Target, a metallopeptidase family protein from the unclassified Parcubacteria group: MTSTPEADFETMIADAVNALPEQIRAKIKNVAFLIDAEKRGNLLGLYHGLPNPLKPFAPNALPDTITIYQRVVETEAKRLGEPVAKAAKRVVWHEIGHYFGFGEKKIRELEKKWEKDKRLE

Starting design, an 81-residue minibinder: MEKGMSEEEQAAYLIKQAQKLVEMYQKAKASGGKGTEEEYQEFLKQYKQFNKDMDDFIDDPDNKDDFVIDKILLHLILGFQ

A model of the two together, with the target as the first chain:
């Protein structure tokens, strides 16, 4: 199975971010989205930074990063029998949840609602 | 959050705590990040307790209202700006 060209995967990431409701998208600031095209274990994505609710208490100059691991996302999409774009969107929205300071359990509950409401399609 | 609270009572409690967190955030933001270490530790303490209480709300099998969580999270997202 041929992997997704990196430029097409970049477009999927941008589309995922732009699919967020405008009120939420407007609150995401100073975040660099990175694509790692190498397989690095089983990690789908990684948010690195000070979550947004904490930023006023510890001002810093460094931007946050959200790294999406393209090969792992492609493997997960194949395992689930779904389009790579859908899997990428779920991972992007998951990591954005961490940016907003939500814990893993809350994000997993949100993912169930996104699937139920077909928000990832 | 107290055992035996109804879903409505739990939701009202969580909404009030979310409002308090937003107020603390806005005060710190208005100071330009000049808050004290004590203010940071108090916010972090309350934020951690709030997250636990949210998890307890989610885990309570008697709670049926899916929209309460969404309302609270939206309030936080909009307020933390």
């Amino acid at each position: 199975m041929t992997s997704t060209p990196e430029a097409d995967f970049e477009t999927m990431i941008a589309d995922a971010v732009n699919a967020l409701p405008e009120q939420i998208r407007a609150k995401i600031k100073n975040v660099a989205f990175l694509i790692d095209a190498e397989k690095r274990g089983n990690l789908l994505g990684l948010y690195h930074g000070l979550p947004n609710p904490l930023k006023p208490f510890a001002p810093n100059a460094l931007p946050d990063t959200i790294t999406i691991y393209q090969r792992v996302v492609e493997t997960e999409a194949k395992r689930l029998g779904e389009p790579v774009a859908k899997a990428a969107k779920r991972v992007v929205w998951h990591e954005i949840g961490h940016y907003f300071g939500f814990g893993e359990k809350k994000i997993r509950e949100l993912e169930k609602k996104w699937e139920k409401d077909k928000r990832l399609e | 959050m107290e055992k035996g609270m109804s879903e409505e009572e739990q939701a009202a409690y969580l909404i009030k705590q979310a409002q308090k967190l937003v107020e603390m955030y806005q005060k710190a933001k208005a100071s330009g990040g000049k808050g004290t270490e004590e203010e940071y530790q108090e916010f972090l303490k309350q934020y951690k307790q709030f997250n636990k209480d949210m998890d307890d709300f989610i885990d309570d099998p008697d709670n049926k209202d899916d929209f309460v969580i969404d309302k609270i999270l939206l309030h936080l997202i909009l307020g933390f700006q």

The site spans the target's helical residues around Ile24, Pro53 and Lys106, together with the loop from Gly101 to Gly103. All structures and effects described here come from structure prediction rather than measurement, and real binding may differ. Each mutant is made from, and compared with, the incumbent, the best design so far. Replacements are always in the binder.

## Mutant 1

Leu73 to Phe, in helix 3, is expected to give a weaker binder. Neither the starting design nor the mutant docks reliably, so the cost of the larger ring cannot be traced to a contact.

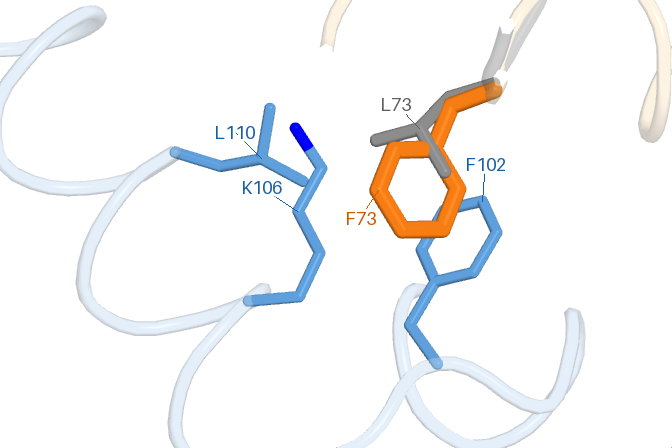
Leu73 to Phe beside target Phe102, Lys106 and Leu110, with the old side chain gray, the new one orange and target residues blue. Dashes in these pictures mark polar contacts in a single prediction; the text counts only contacts that most of the models share.

## Mutant 2

With Tyr25 to Ile in helix 1 and Gln81 to Tyr at the C-terminus, weaker binding is predicted. One aromatic ring goes and another arrives, but the binder's placement remains too uncertain to judge either.

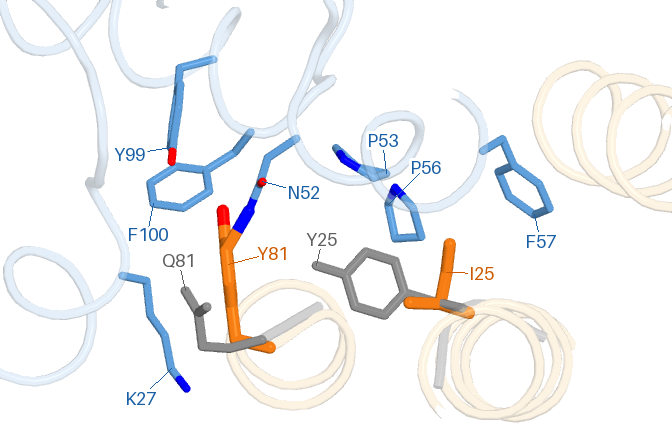
Tyr25 to Ile and Gln81 to Tyr, with target residues including Lys27, Pro53 and Pro56.

## Mutant 3

Glu39 to Arg in helix 2 and Asp66 to Glu in the following loop leave expected binding about the same. The first reverses a charge and the second lengthens an acid. No dependable pose emerges, and neither is kept.

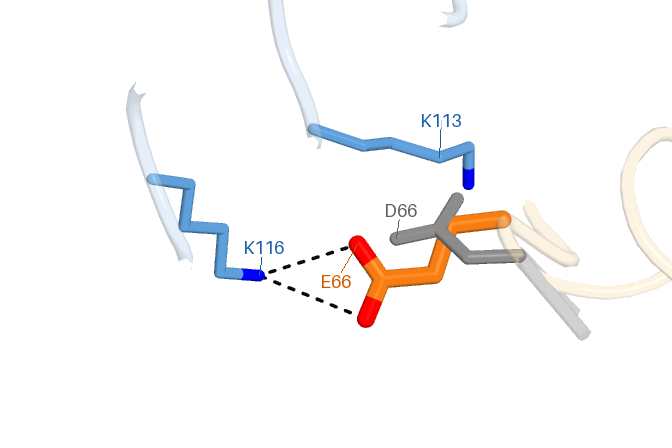
Asp66 to Glu, with target Lys113 and Lys116.

## Mutant 4

Phe43 to Met in helix 2, paired with Asp70 to Asn in helix 3, is expected to weaken binding. A ring and a negative charge are removed, with no settled interface to show which matters.

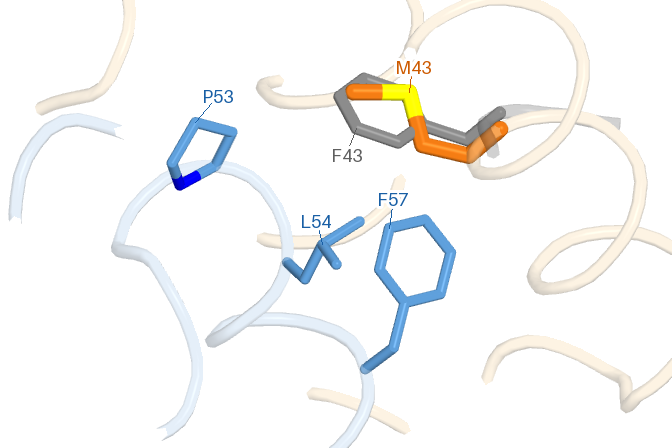
Phe43 to Met, with target Pro53, Leu54 and Phe57.

## Mutant 5

Met54 to Ile in helix 2 and Leu73 to Ile yield a binder predicted to be weaker. Isoleucine's branching near the backbone may suit these helices less well, though the pose is still unresolved. The starting design remains the incumbent.

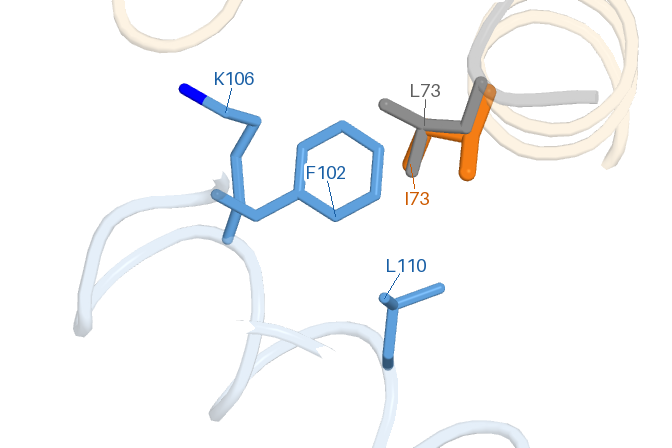
Leu73 to Ile, with target Phe102, Lys106 and Leu110.

## Mutant 6

Asn51 to Asp, in helix 2, is expected to make a stronger binder. The design now docks in a defined way, with Asp51 forming a salt bridge and a backbone hydrogen bond to target Lys106. Aspartate has nearly the shape of asparagine, so its negative charge probably helps anchor the helix. This mutant becomes the incumbent.

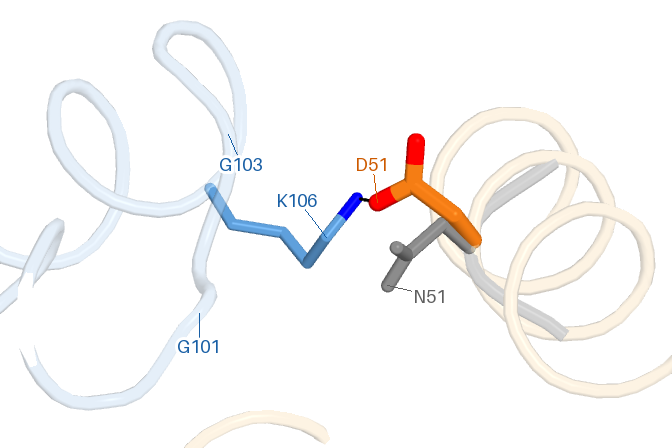
Asn51 to Asp, with target Gly101, Gly103 and Lys106.

## Mutant 7

Combining Lys29 to Asn in helix 1 with Ile77 to Ala in helix 3 lowers predicted affinity. Position 29 rests on target Pro56 either way. Ile77 lies against target Ile24, Lys27, Phe100 and Phe102, whereas alanine reaches only Phe100, and binder Asp66 also loses its hydrogen bond to target Lys113. An underfilled hydrophobic patch is a plausible cause, although neither replacement is tried alone.

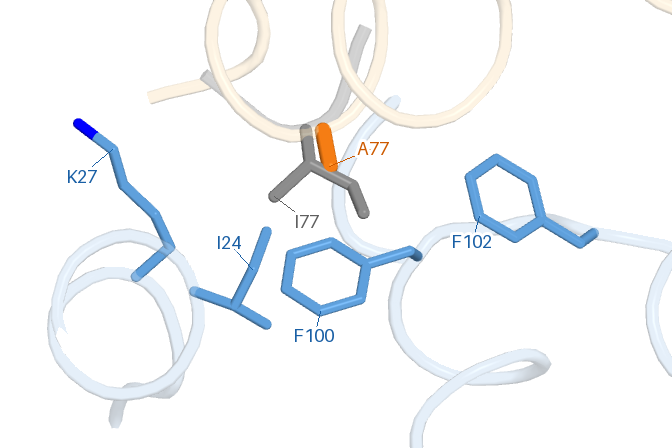
Ile77 to Ala, with target Ile24, Lys27, Phe100 and Phe102.

## Mutant 8

Tyr40 to Lys in helix 2, together with Gln81 to Ser, is expected to give a much stronger binder. Lys40 leans on target Phe57 as the tyrosine did, while Ser81 adds a hydrogen bond to the existing contact with target Lys27. Binder Leu73 and Leu76 gain packing against target Lys106 and Phe102, respectively, suggesting that helix 3 sits more snugly. Both replacements are carried forward.

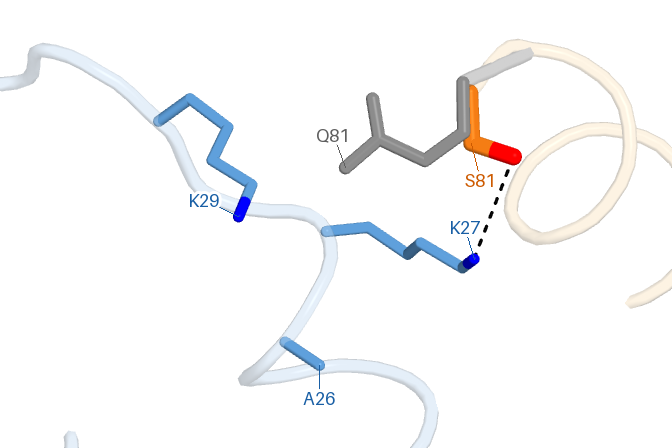
Gln81 to Ser, with target Ala26, Lys27 and Lys29.

## Mutant 9

A much weaker binder is expected from Phe43 to Leu with Ile58 to His, both in helix 2. In the incumbent, Phe43 covers target Pro53, Leu54 and Phe57, and Ile58 lies along target Lys105, Lys106 and Glu109. The mutant has no reliable pose. Shrinking one hydrophobic side chain and making another polar may loosen the helix at both places.

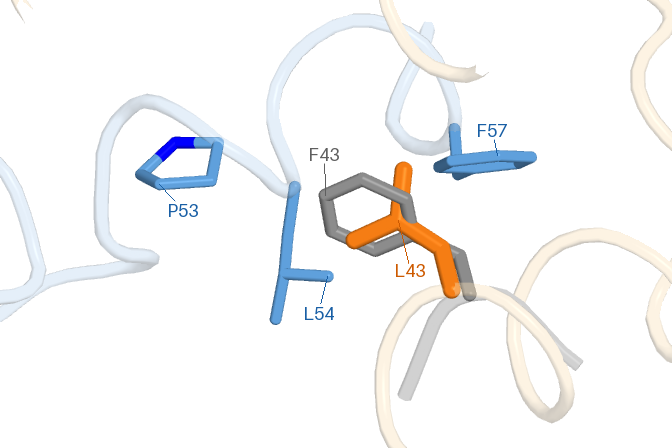
Phe43 to Leu, with target Pro53, Leu54 and Phe57.

## Mutant 10

Gln26 to Lys in helix 1 and His75 to Leu in helix 3 are expected to strengthen binding. Neither position touches the target consistently, before or after, so contacts do not explain the gain. Both new residues favor helices and might steady the binder's own fold. The pair joins the incumbent.

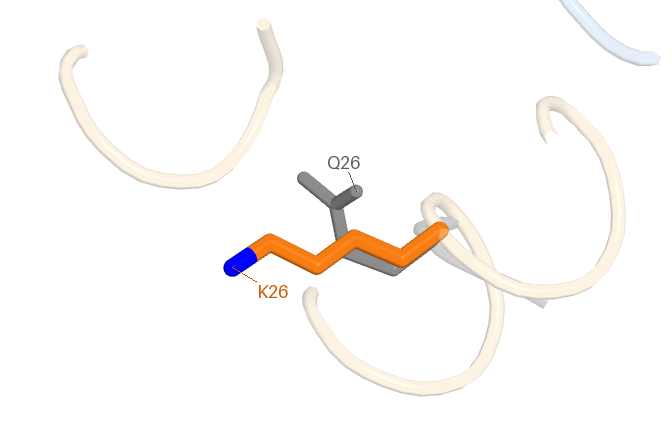
Gln26 to Lys, with no target residue near enough to draw.

## Mutant 11

Phe43 to Tyr is expected to be a weaker binder than the incumbent. Tyrosine still meets target Leu54 and Phe57, but trades packing on Pro53 for a hydrogen bond to its backbone. Binder Asp66 also loses its salt bridge to target Lys116, and binder Ile77 its contact with target Lys27. The hydroxyl may shift the binder enough to cost more than its new bond returns.

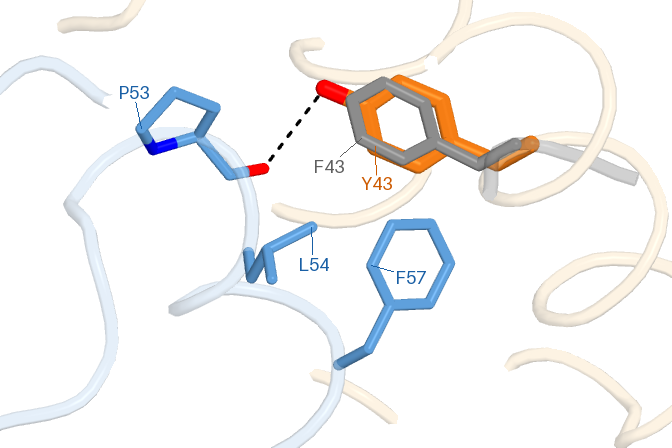
Phe43 to Tyr, with target Pro53, Leu54 and Phe57.

## Mutant 12

Reverting Ser81 to Gln weakens predicted binding. Here both residues touch and hydrogen-bond to target Lys27, and binder Asp66 even gains packing on target Lys113, so the contacts offer no explanation. The reversion does suggest that serine contributed to the gain in mutant 8.

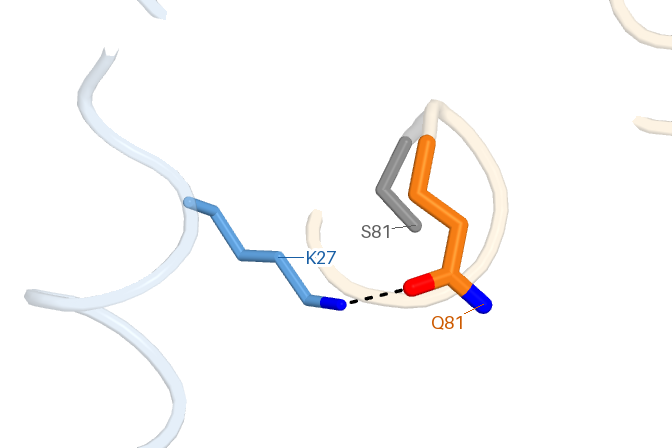
Ser81 to Gln, with target Lys27.

## Mutant 13

When Asp66 to Ser accompanies Ser81 to Gln, the binder is expected to be much weaker. Gln81 keeps the contacts with target Lys27, though binder Ile77 slips off that residue. Ser66 makes no lasting contact, giving up the backbone hydrogen bond to target Lys113 and the salt bridge to Lys116. Since Gln81 alone costs less, losing the acid probably accounts for the extra drop.

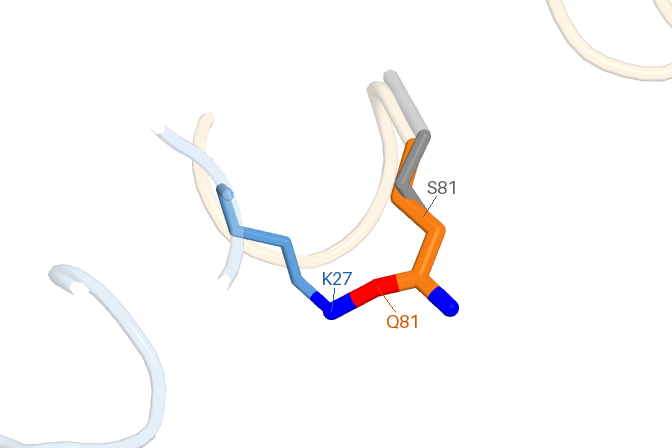
Ser81 to Gln, with target Lys27.

## Mutant 14

Lys40 to Tyr with Phe43 to Met is expected to bind more weakly. Tyr40 reaches target Leu54 as well as Phe57, and binder Tyr47 gains packing on target Gly101. Met43, however, retains only Phe57, leaving Pro53 and Leu54. The gains may not make up for the missing ring, but the two replacements cannot be separated.

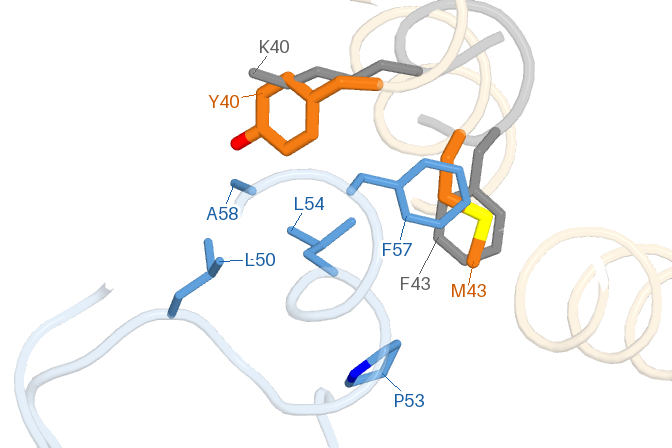
Phe43 to Met and Lys40 to Tyr, with target residues including Pro53, Leu54 and Phe57.

## Mutant 15

Predicted binding falls with Gly33 to Ala, in the loop after helix 1, and Leu73 to Phe. Gly33 grazes target Pro56 and Pro59, and alanine only Pro56. Phe73 keeps leucine's partners, target Phe102, Lys106 and Leu110. Binder Leu78 gains target Lys27, but binder Tyr47 and Ile58 lose target Pro53 and Lys105, respectively. A bulkier core residue or a stiffer loop could be displacing helix 2.

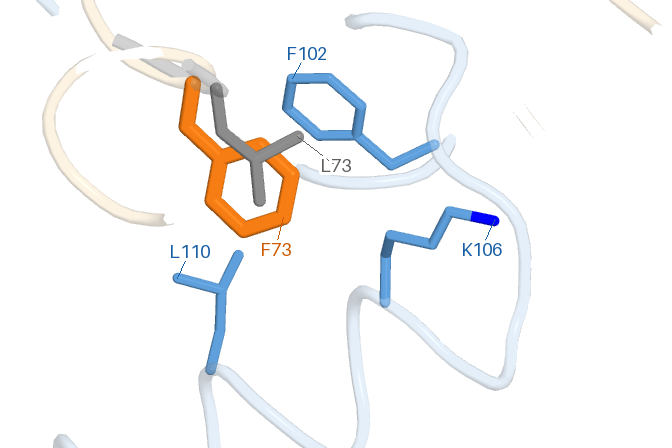
Leu73 to Phe, with target Phe102, Lys106 and Leu110.

## Mutant 16

Gly33 to Ile, plus Asp59 to Thr in helix 2, is expected to produce a much weaker binder. Ile33 holds no regular contact, and Thr59 touches target Lys105 without aspartate's salt bridge. Binder Tyr47, Ile58 and Asp70 lose their packing on target Pro53, Lys105 and Lys113, respectively. The missing charge may matter, as may the loop's flexibility, since mutant 15 also replaces Gly33 and shares the first two losses.

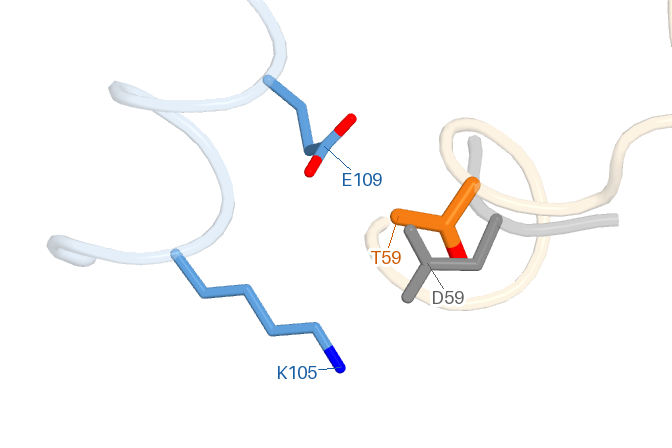
Asp59 to Thr, with target Lys105 and Glu109 and the old binder laid onto the new pose.

## Mutant 17

With Asp55 to Glu in helix 2 and Phe80 to Ile in the C-terminal tail, expected binding is much weaker. Asp55 in the incumbent touches target Lys105 and forms a salt bridge with Lys106, while Phe80 rests on target Pro53 and makes a backbone hydrogen bond to Asn52. The mutant no longer docks reliably. The longer acid, the lost ring or both could be responsible.

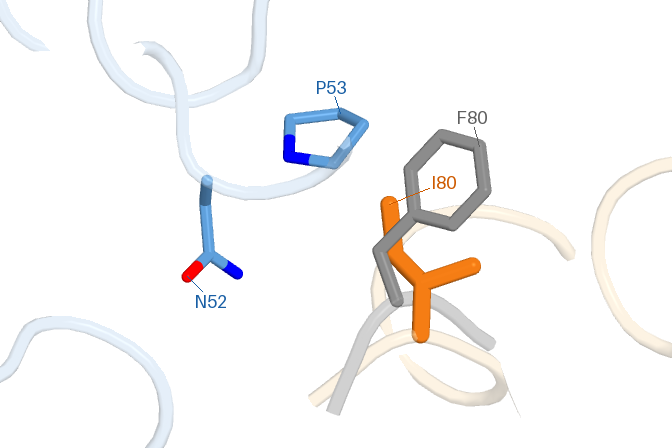
Phe80 to Ile, with target Asn52 and Pro53.

## The resulting design

The best design is mutant 10, which carries Gln26 to Lys, Tyr40 to Lys, Asn51 to Asp, His75 to Leu and Gln81 to Ser. It has a confidently modelled interface and is expected to be a much stronger binder than the start.

Final sequence: MEKGMSEEEQAAYLIKQAQKLVEMYKKAKASGGKGTEEEKQEFLKQYKQFDKDMDDFIDDPDNKDDFVIDKILLLLILGFS

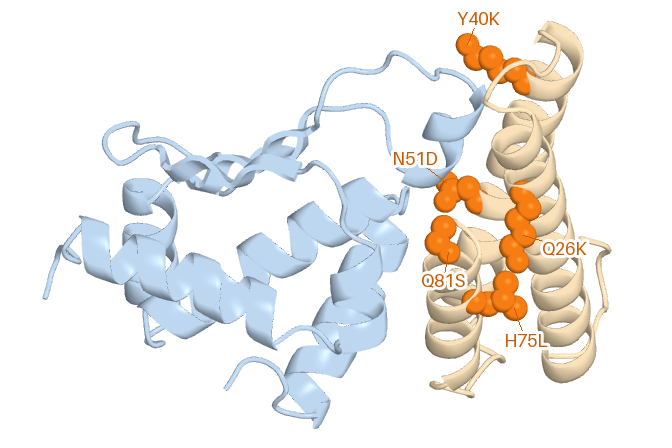
The final complex, with the target pale blue, the binder pale orange and side chains that differ from the start as orange spheres.

The predictions favor acids facing the target's lysines: binder Asp51 and Asp55 at Lys106, Asp59 at Lys105 and Asp66 at Lys116. The evidence is clearest for Asp51 and Asp66. They also favor nonpolar cover for two target patches. Binder Tyr25, Phe43, Tyr47 and Phe80 gather on the stretch from Pro53 to Phe57, while binder Leu73, Leu74, Leu76 and Ile77 cover the surface formed by Ile24, Phe100, Phe102 and Leu110. At the tail, a small serine is preferred to glutamine beside target Lys27.

The predictions argue against adding a hydroxyl to binder Phe43 or enlarging Leu73 to phenylalanine. Paired replacements also caution against neutralizing the lysine-facing acids, shrinking Phe43, Ile77 or Phe80, making Ile58 polar, or giving Gly33 a side chain.